# Substitutions in a minibinder against a bacterial HEPN domain-containing protein

Target sequence: MAGSIKALSKYRFERCFEELENSKILLDSGKFKLSLNRSYYSIFHAMRAVNVLDDFDSSKHSGVIAHFNQFHVKEGHFPKEASKIIRTASEMREHADYEDFFVASRQEAEEQFLKAEKFHNLVQDYLETMNIL

Starting minibinder: QPFHFSSEEKRAASDLRLALQKARGRAAGSKRVRASVRRALRGLRAAESEGEGAFREGLRHTKEALEYLRSLDRSVYERLRSALRAFQ

Here is the predicted structure of the unmutated complex.
Amino acid sequence: MAGSIKALSKYRFERCFEELENSKILLDSGKFKLSLNRSYYSIFHAMRAVNVLDDFDSSKHSGVIAHFNQFHVKEGHFPKEASKIIRTASEMREHADYEDFFVASRQEAEEQFLKAEKFHNLVQDYLETMNIL
Amino acid sequence: QPFHFSSEEKRAASDLRLALQKARGRAAGSKRVRASVRRALRGLRAAESEGEGAFREGLRHTKEALEYLRSLDRSVYERLRSALRAFQ
Repeated sequence: MAGSIKALSKYRFERCFEELENSKILLDSGKFKLSLNRSYYSIFHAMRAVNVLDDFDSSKHSGVIAHFNQFHVKEGHFPKEASKIIRTASEMREHADYEDFFVASRQEAEEQFLKAEKFHNLVQDYLETMNIL
Repeated sequence: QPFHFSSEEKRAASDLRLALQKARGRAAGSKRVRASVRRALRGLRAAESEGEGAFREGLRHTKEALEYLRSLDRSVYERLRSALRAFQ
């Protein structure tokens, strides 16, 4: 594995964990909408950490998601649940960003934090298999 | 019988898992830390399906990880130690 690609994958996976920690802090502080946002970006950075192993990046969220689904979930590197986690997190972020009266519940924020943690665990295991971690 | 956490215990358990994950990332060069953290996380994550015994094994391995971390990374050590206190 080229050293710069490995280093970038590790860096993005560290960003994933930082956002996961931020999500937990916000959840505990009762800032549920913000927690949902951080849970999504945790998942997003984890996808980018995997996608860079294919020398792929995109300036669009949809491009990152499509590549991860097409070349990793469909290829069996992750269970189908990973795609469901991504879809739900992306939908929650869009609702929070674009709906004027969106109100996030504790239950919604907590569920998304736990799903983001599960996604982090799946990617951790994969990156270890690929000798990145 | 299902193993149940209170809301406070659920928050504390999440804090503990995140502290362990931080330790895993910061101590990548120490096989003993990585092994003890991996076993700790396995036990803590299995608590819902395997019960309190699995959780207690996770706590035991957390204490092992603390022993190895004491001389390696003070900030990670203190965070993990603090998170563990909720279950002592």

All structures and binding effects described here were computed, not measured.

## The binder's first and second helices

Trial 1 combined Q21->W and E48->A. Binder Q21 had rested against target F17 and H120 and hydrogen-bonded to N121, while E48 made no lasting contact. Predicted affinity was essentially unchanged, and the starting design remained the current lead. The tryptophan spread across target F13, F17, H120 and Q124, perhaps trading the hydrogen bond for extra packing.

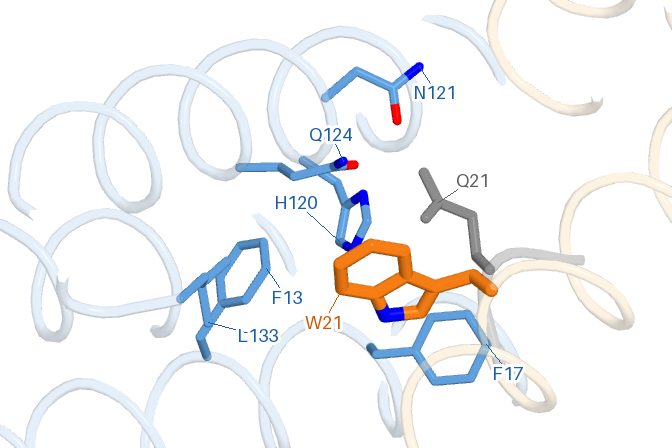
Q21->W near target F13, F17, H120 and N121, with the old side chain gray, the new one orange and target residues blue. These views use one predicted model apiece and draw its polar contacts as dashes; the text follows the consensus of the predictions, so the two can differ.

Trial 2 made R45->M in the second helix, where the arginine had touched and hydrogen-bonded to target N121. The variant ranked better and became the current lead. Methionine lay against target K118, and hydrogen bonds appeared from binder Q21, R24 and R34 to target H120, N121 and the L133 backbone, respectively. Removing a positive charge near K118 may have helped the helices settle.

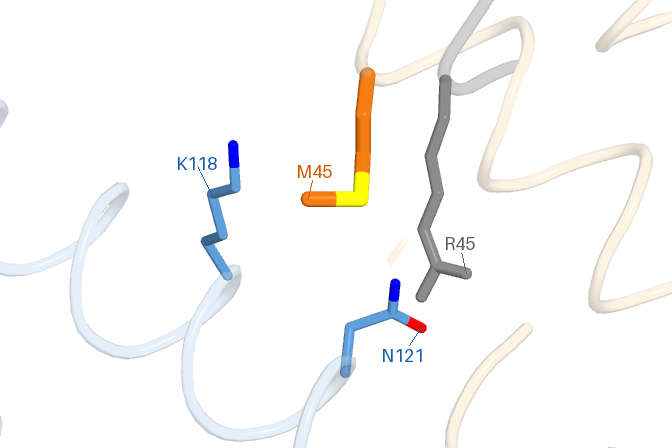
R45->M with target K118 and N121.

Trial 3 tested Q21->D, replacing a glutamine that now touched target F17 and hydrogen-bonded to H120. The predicted effect was strongly negative, and no reliable bound arrangement emerged. A short, charged side chain is probably costly to bury beside F17 and the acidic E117.

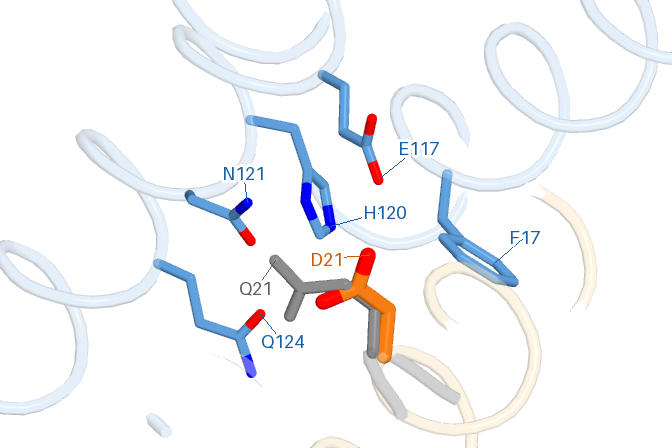
Q21->D with target F17, E117, H120 and N121.

Trial 4 paired R24->A with R79->D. Binder R24 had formed salt bridges with target D125 and E128 and contacted N121 and Q124; R79, in the fourth helix, had paired with target E21. The design ranked far worse. Neither replacement held a contact with the target. Lost charge pairing is the likely cause, although the share of each substitution is unknown.

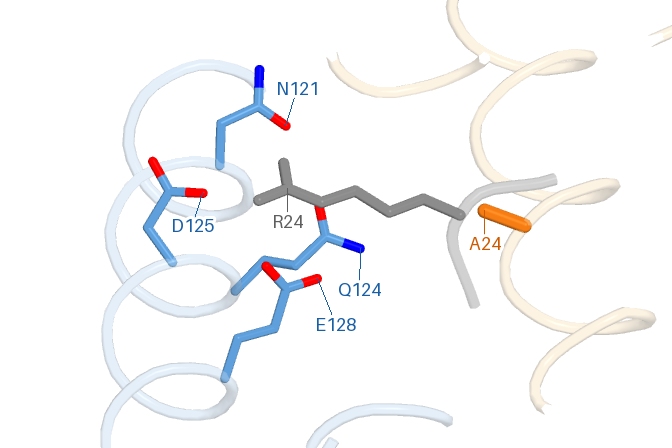
R24->A with target N121, Q124, D125 and E128.

## Along the first helix, from target D28 to F13

In trial 5, R11->E reversed the charge of a residue that formed a salt bridge with target D28 and a backbone hydrogen bond with target K24. This was predicted to weaken binding. Both interactions disappeared, and the glutamate sat against D28, where like charges would be expected to repel.

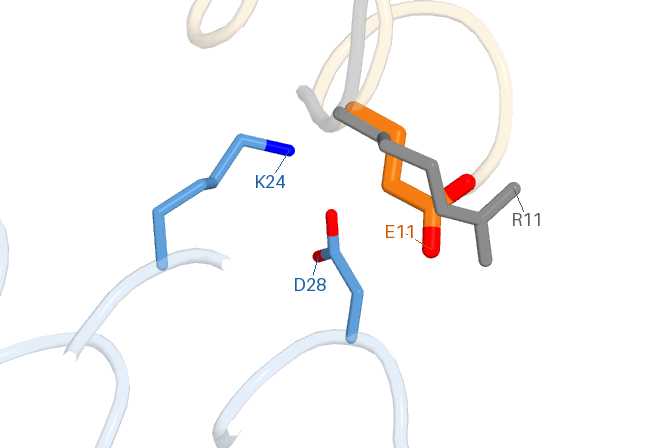
R11->E with target K24 and D28.

Trial 6 introduced G25->F at a position with no persistent target contact. The predicted effect was neutral, so the current lead stayed in place. The ring reached target F13 and E14, but hydrogen bonds from binder Q21 and R24 were lost, possibly offsetting the gain.

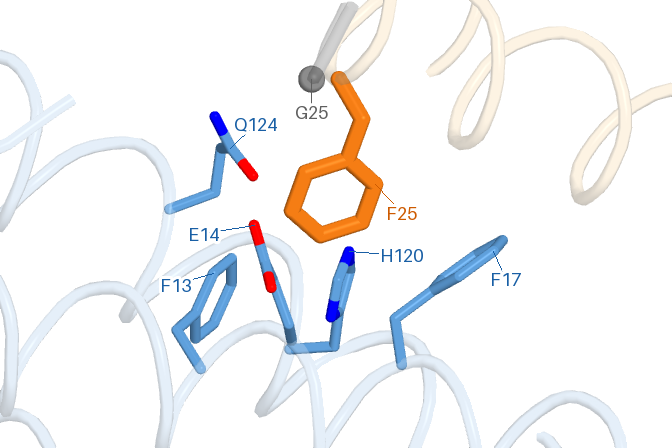
G25->F with target F13, E14 and F17.

Trial 7 combined G25->F with S14->I. The glycine had offered no contact, whereas the serine had touched target K24 and F113 and hydrogen-bonded to K24. Predicted affinity rose, and both substitutions entered the current lead. I14 lay against the same target residues, and F25 met F13, E14 and L133. Isoleucine plausibly suits the F113 ring and the hydrocarbon stem of K24 better than serine does. Since G25->F alone had been neutral, the gain seems to require I14, either by itself or together with F25.

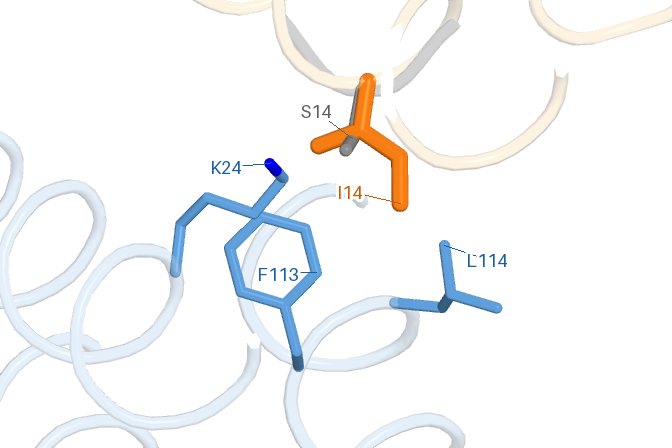
S14->I with target K24, F113 and L114.

Trial 8 made L18->V and R24->M. Binder L18 had nestled among target F17, L20, K24 and F113, and R24 had touched Q124 and paired with D125 and E128. The combination was predicted to destabilize the complex. Valine reached only F17, and methionine merely grazed Q124. Poorer hydrophobic filling, the missing salt bridges, or both could be responsible.

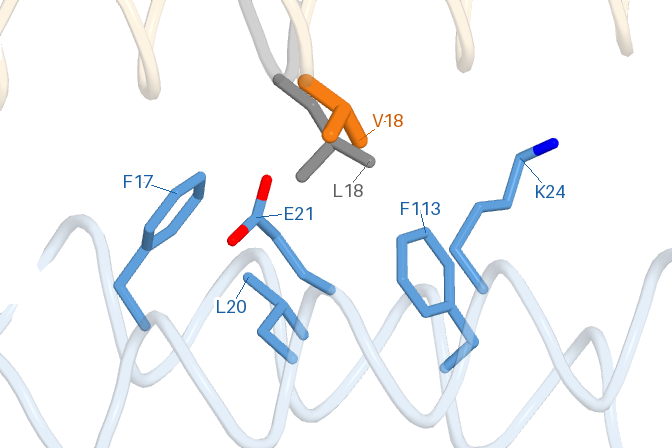
L18->V with target F17, L20, K24 and F113.

## The start of the first helix, facing target E110 and D28

Trial 9 exchanged one basic residue for another, K10->R, where the binder's lysine had formed a salt bridge with target E110. The ranking hardly moved, and the substitution was not kept. Arginine only brushed E110, suggesting that this particular bridge contributed little.

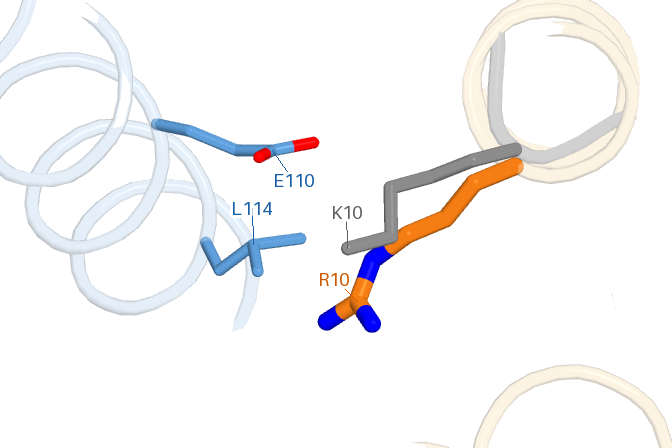
K10->R with target E110 and L114.

Trial 10 introduced K10->H and R11->H, replacing the binder's salt-bridge partners for target E110 and D28. Predicted affinity fell. H10 hydrogen-bonded to E110, while H11 scarcely reached target K24 and D28. Histidine is shorter and mostly uncharged, so it probably stood in poorly for the basic residues, though the two effects were not separated.

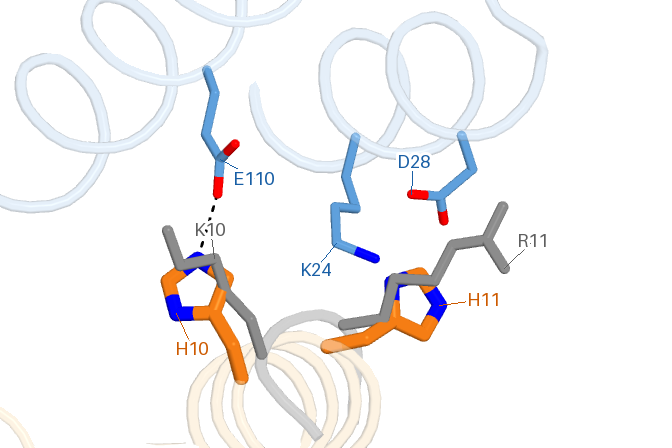
R11->H and K10->H with target K24, D28 and E110.

Trial 11 tested R11->I alone, again replacing the arginine paired with target D28. It ranked worse than the current lead. Isoleucine made only glancing contact with target K24. As with glutamate and histidine, the result fits a preference for a long, positive side chain able to reach D28.

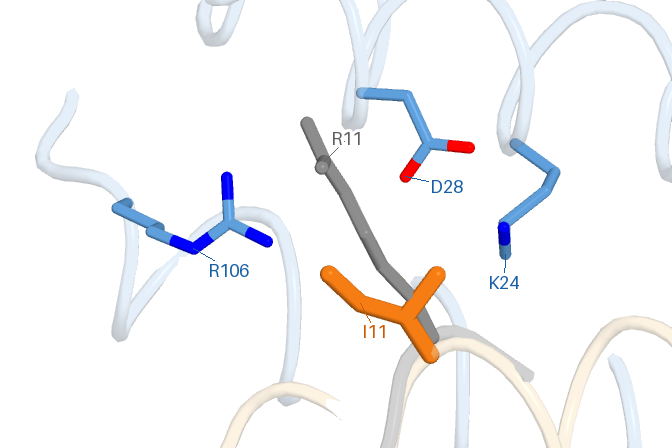
R11->I with target K24, D28 and R106.

## The surface around target F17 and its acidic rim

In trial 12, F25->V replaced the ring lying against target F13, E14 and L133. The predicted effect was large and negative. Valine left that patch and barely met target Q124. Lost packing may not be the whole explanation, since glycine had been tolerated earlier; a β-branched residue may also sit poorly in this helix.

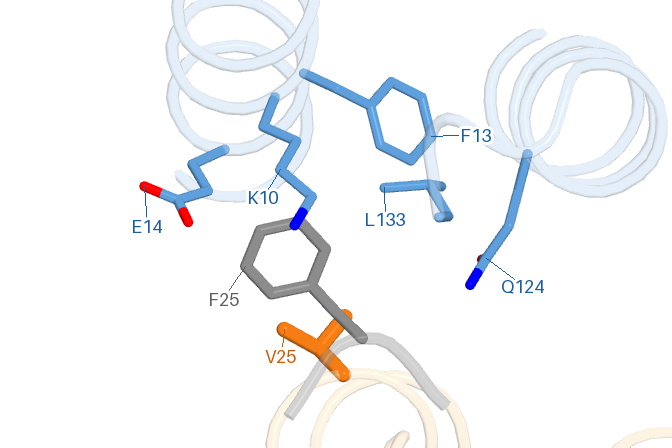
F25->V with target F13, E14, Q124 and L133.

Trial 13 combined R17->E and K22->R. Binder R17 had formed a salt bridge with target E117, and K22 had leaned on target F17. The pair was predicted to weaken binding substantially. R22 kept the F17 contact and added a bridge to target E21, but binder E17 now faced the like charge of E117. That repulsion is a plausible cause, although neither substitution was tested alone.

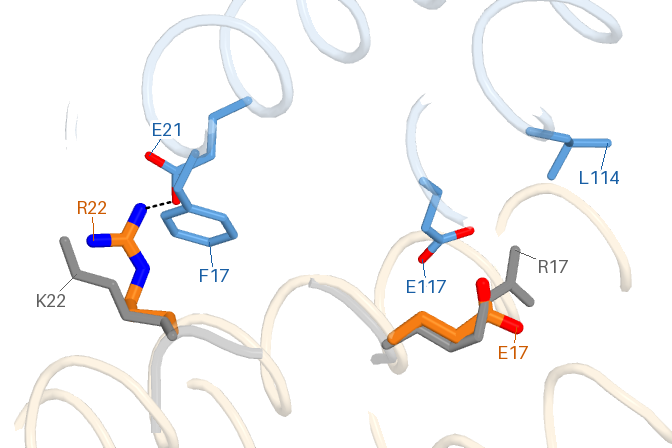
R17->E and K22->R with target F17, E21 and E117.

Trial 14 made the single substitution R24->Q, at the arginine that touched target Q124 and bridged to D125 and E128. The variant ranked worse. Glutamine hydrogen-bonded to Q124, and binder R38 picked up a bridge to E128, apparently without making up the loss. Together with the alanine and methionine variants, this suggests that position 24 benefits from a positive charge.

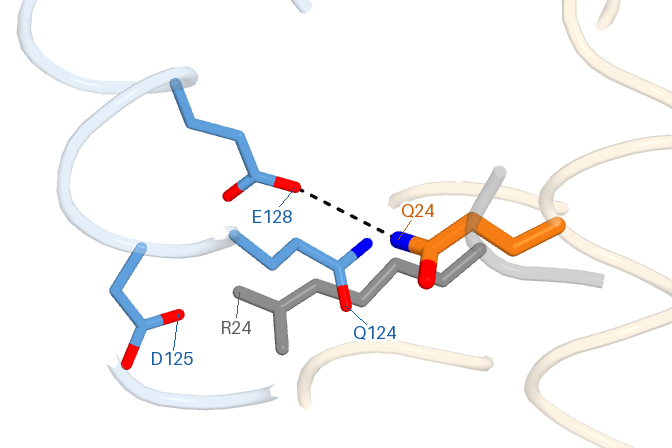
R24->Q with target Q124, D125 and E128.

Trial 15 paired R17->P with K22->F, changing the binder residues that met target E117 and F17, respectively. Predicted affinity fell sharply, and the binder could not be placed with confidence. Proline cannot pair with E117 and tends to disrupt helices, which may explain the result; the phenylalanine's role remains unresolved.

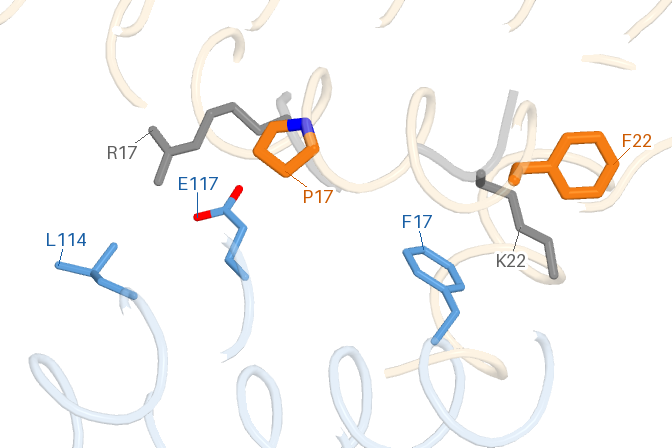
R17->P and K22->F, superimposed on the earlier design's pose, with target F17, L114 and E117.

## The middle of the first helix, facing target H120 and F113

Trial 16 introduced Q21->H, where the glutamine touched target F17 and H120 and hydrogen-bonded to N121. This was predicted to stabilize the complex, and the variant became the current lead. Histidine fitted among target F17, E117, H120 and N121 and hydrogen-bonded to E117, while binder R24 regained its bond to N121. A compact polar ring seems to provide both the packing that tryptophan offered and a well-placed hydrogen bond.

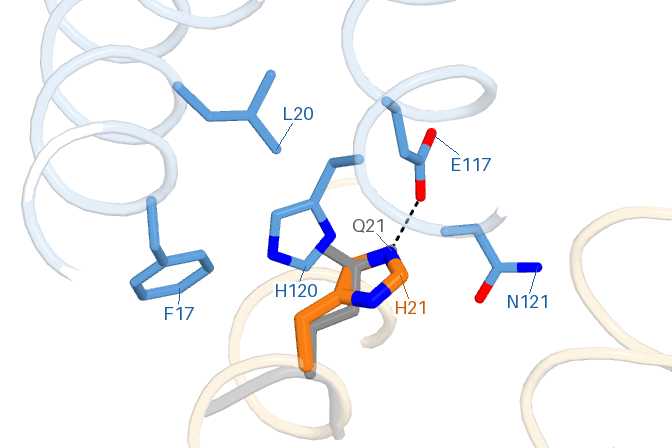
Q21->H with target F17, E117, H120 and N121.

Trial 17 combined S7->P, at a binder position with no stable target contact, and H21->N, at the histidine just fitted between target F17, E117, H120 and N121. The predicted effect was negative. P7 remained out of contact. Binder N21 still touched F17 and H120 and hydrogen-bonded to target N121, but no longer engaged E117. That loss may have mattered, although this trial could not exclude an effect of the proline.

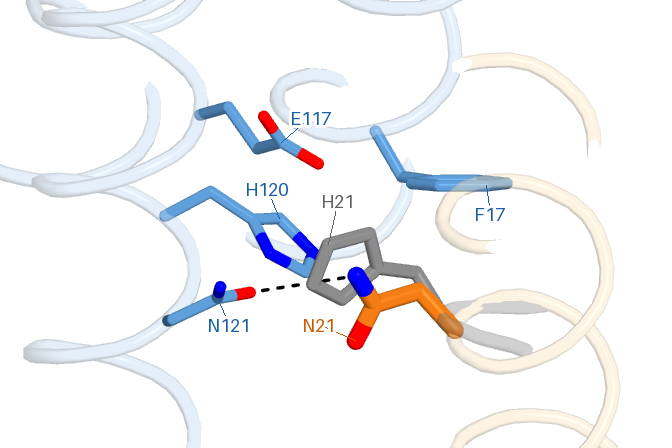
H21->N with target F17, E117, H120 and N121.

Trial 18 made I14->D and L18->R. Both original residues had lain against target K24 and F113, with L18 also reaching F17 and L20. The design ranked far worse and yielded no dependable binding geometry. Placing charges on this largely hydrophobic patch probably disrupted the core of the interface.

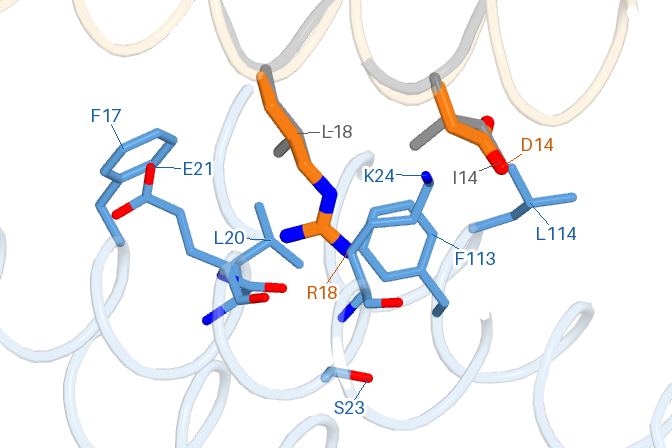
L18->R and I14->D, superimposed on the earlier design's pose, with target F17, L20, K24 and F113.

Trial 19 tested H21->N by itself, removing the ring that lay among target F17, E117, H120 and N121. Predicted affinity fell. Asparagine again bonded to target N121 instead of E117, and the binder lost the R24 bond to N121 and the R34 bridge to E128. This substitution was thus enough to lower the ranking without S7->P, probably because the smaller amide fills the site less well.

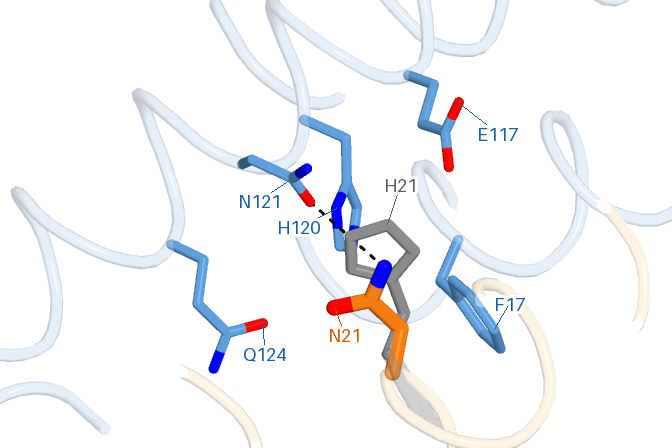
H21->N with target F17, E117, H120, N121 and Q124.

## The complex and the target's preferences

The best design came from trial 16 and carried S14->I, Q21->H, G25->F and R45->M. It ranked far better than the starting design, and its interface was predicted with confidence.

Final minibinder: QPFHFSSEEKRAAIDLRLALHKARFRAAGSKRVRASVRRALRGLMAAESEGEGAFREGLRHTKEALEYLRSLDRSVYERLRSALRAFQ

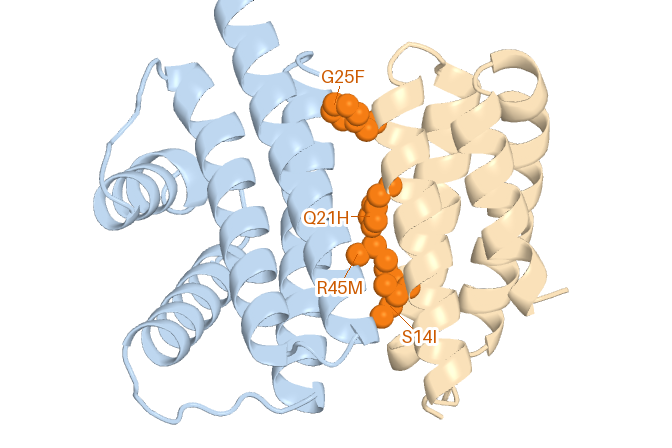
The whole final complex, with the target pale blue, the binder pale orange and side chains that differ from the start as orange spheres.

The predictions favor a helix with a hydrophobic center: binder I14 and L18 over the patch formed by target F17, L20, F113 and the stem of K24. Position 21 does best with histidine, which packs by target F17 and H120 while hydrogen-bonding to E117. Phenylalanine at 25 covers target F13, E14 and L133, though it brought no gain alone. Methionine is preferred to arginine at 45, ending up against target E117 and N121.

Around this center, the predictions favor long, positive side chains facing the target's acids. The evidence is clearest for binder R11 with D28 and R24 with D125 and E128. Support for R17 with E117 and R79 with E21 comes only from paired substitutions, and position 10 accepts lysine or arginine. The changes to avoid are neutralizing or reversing the arginines' charges, putting charges into the hydrophobic center, and using aspartate or asparagine at 21 or valine at 25. Shortening L18 and placing proline within the first helix are probably also unfavorable.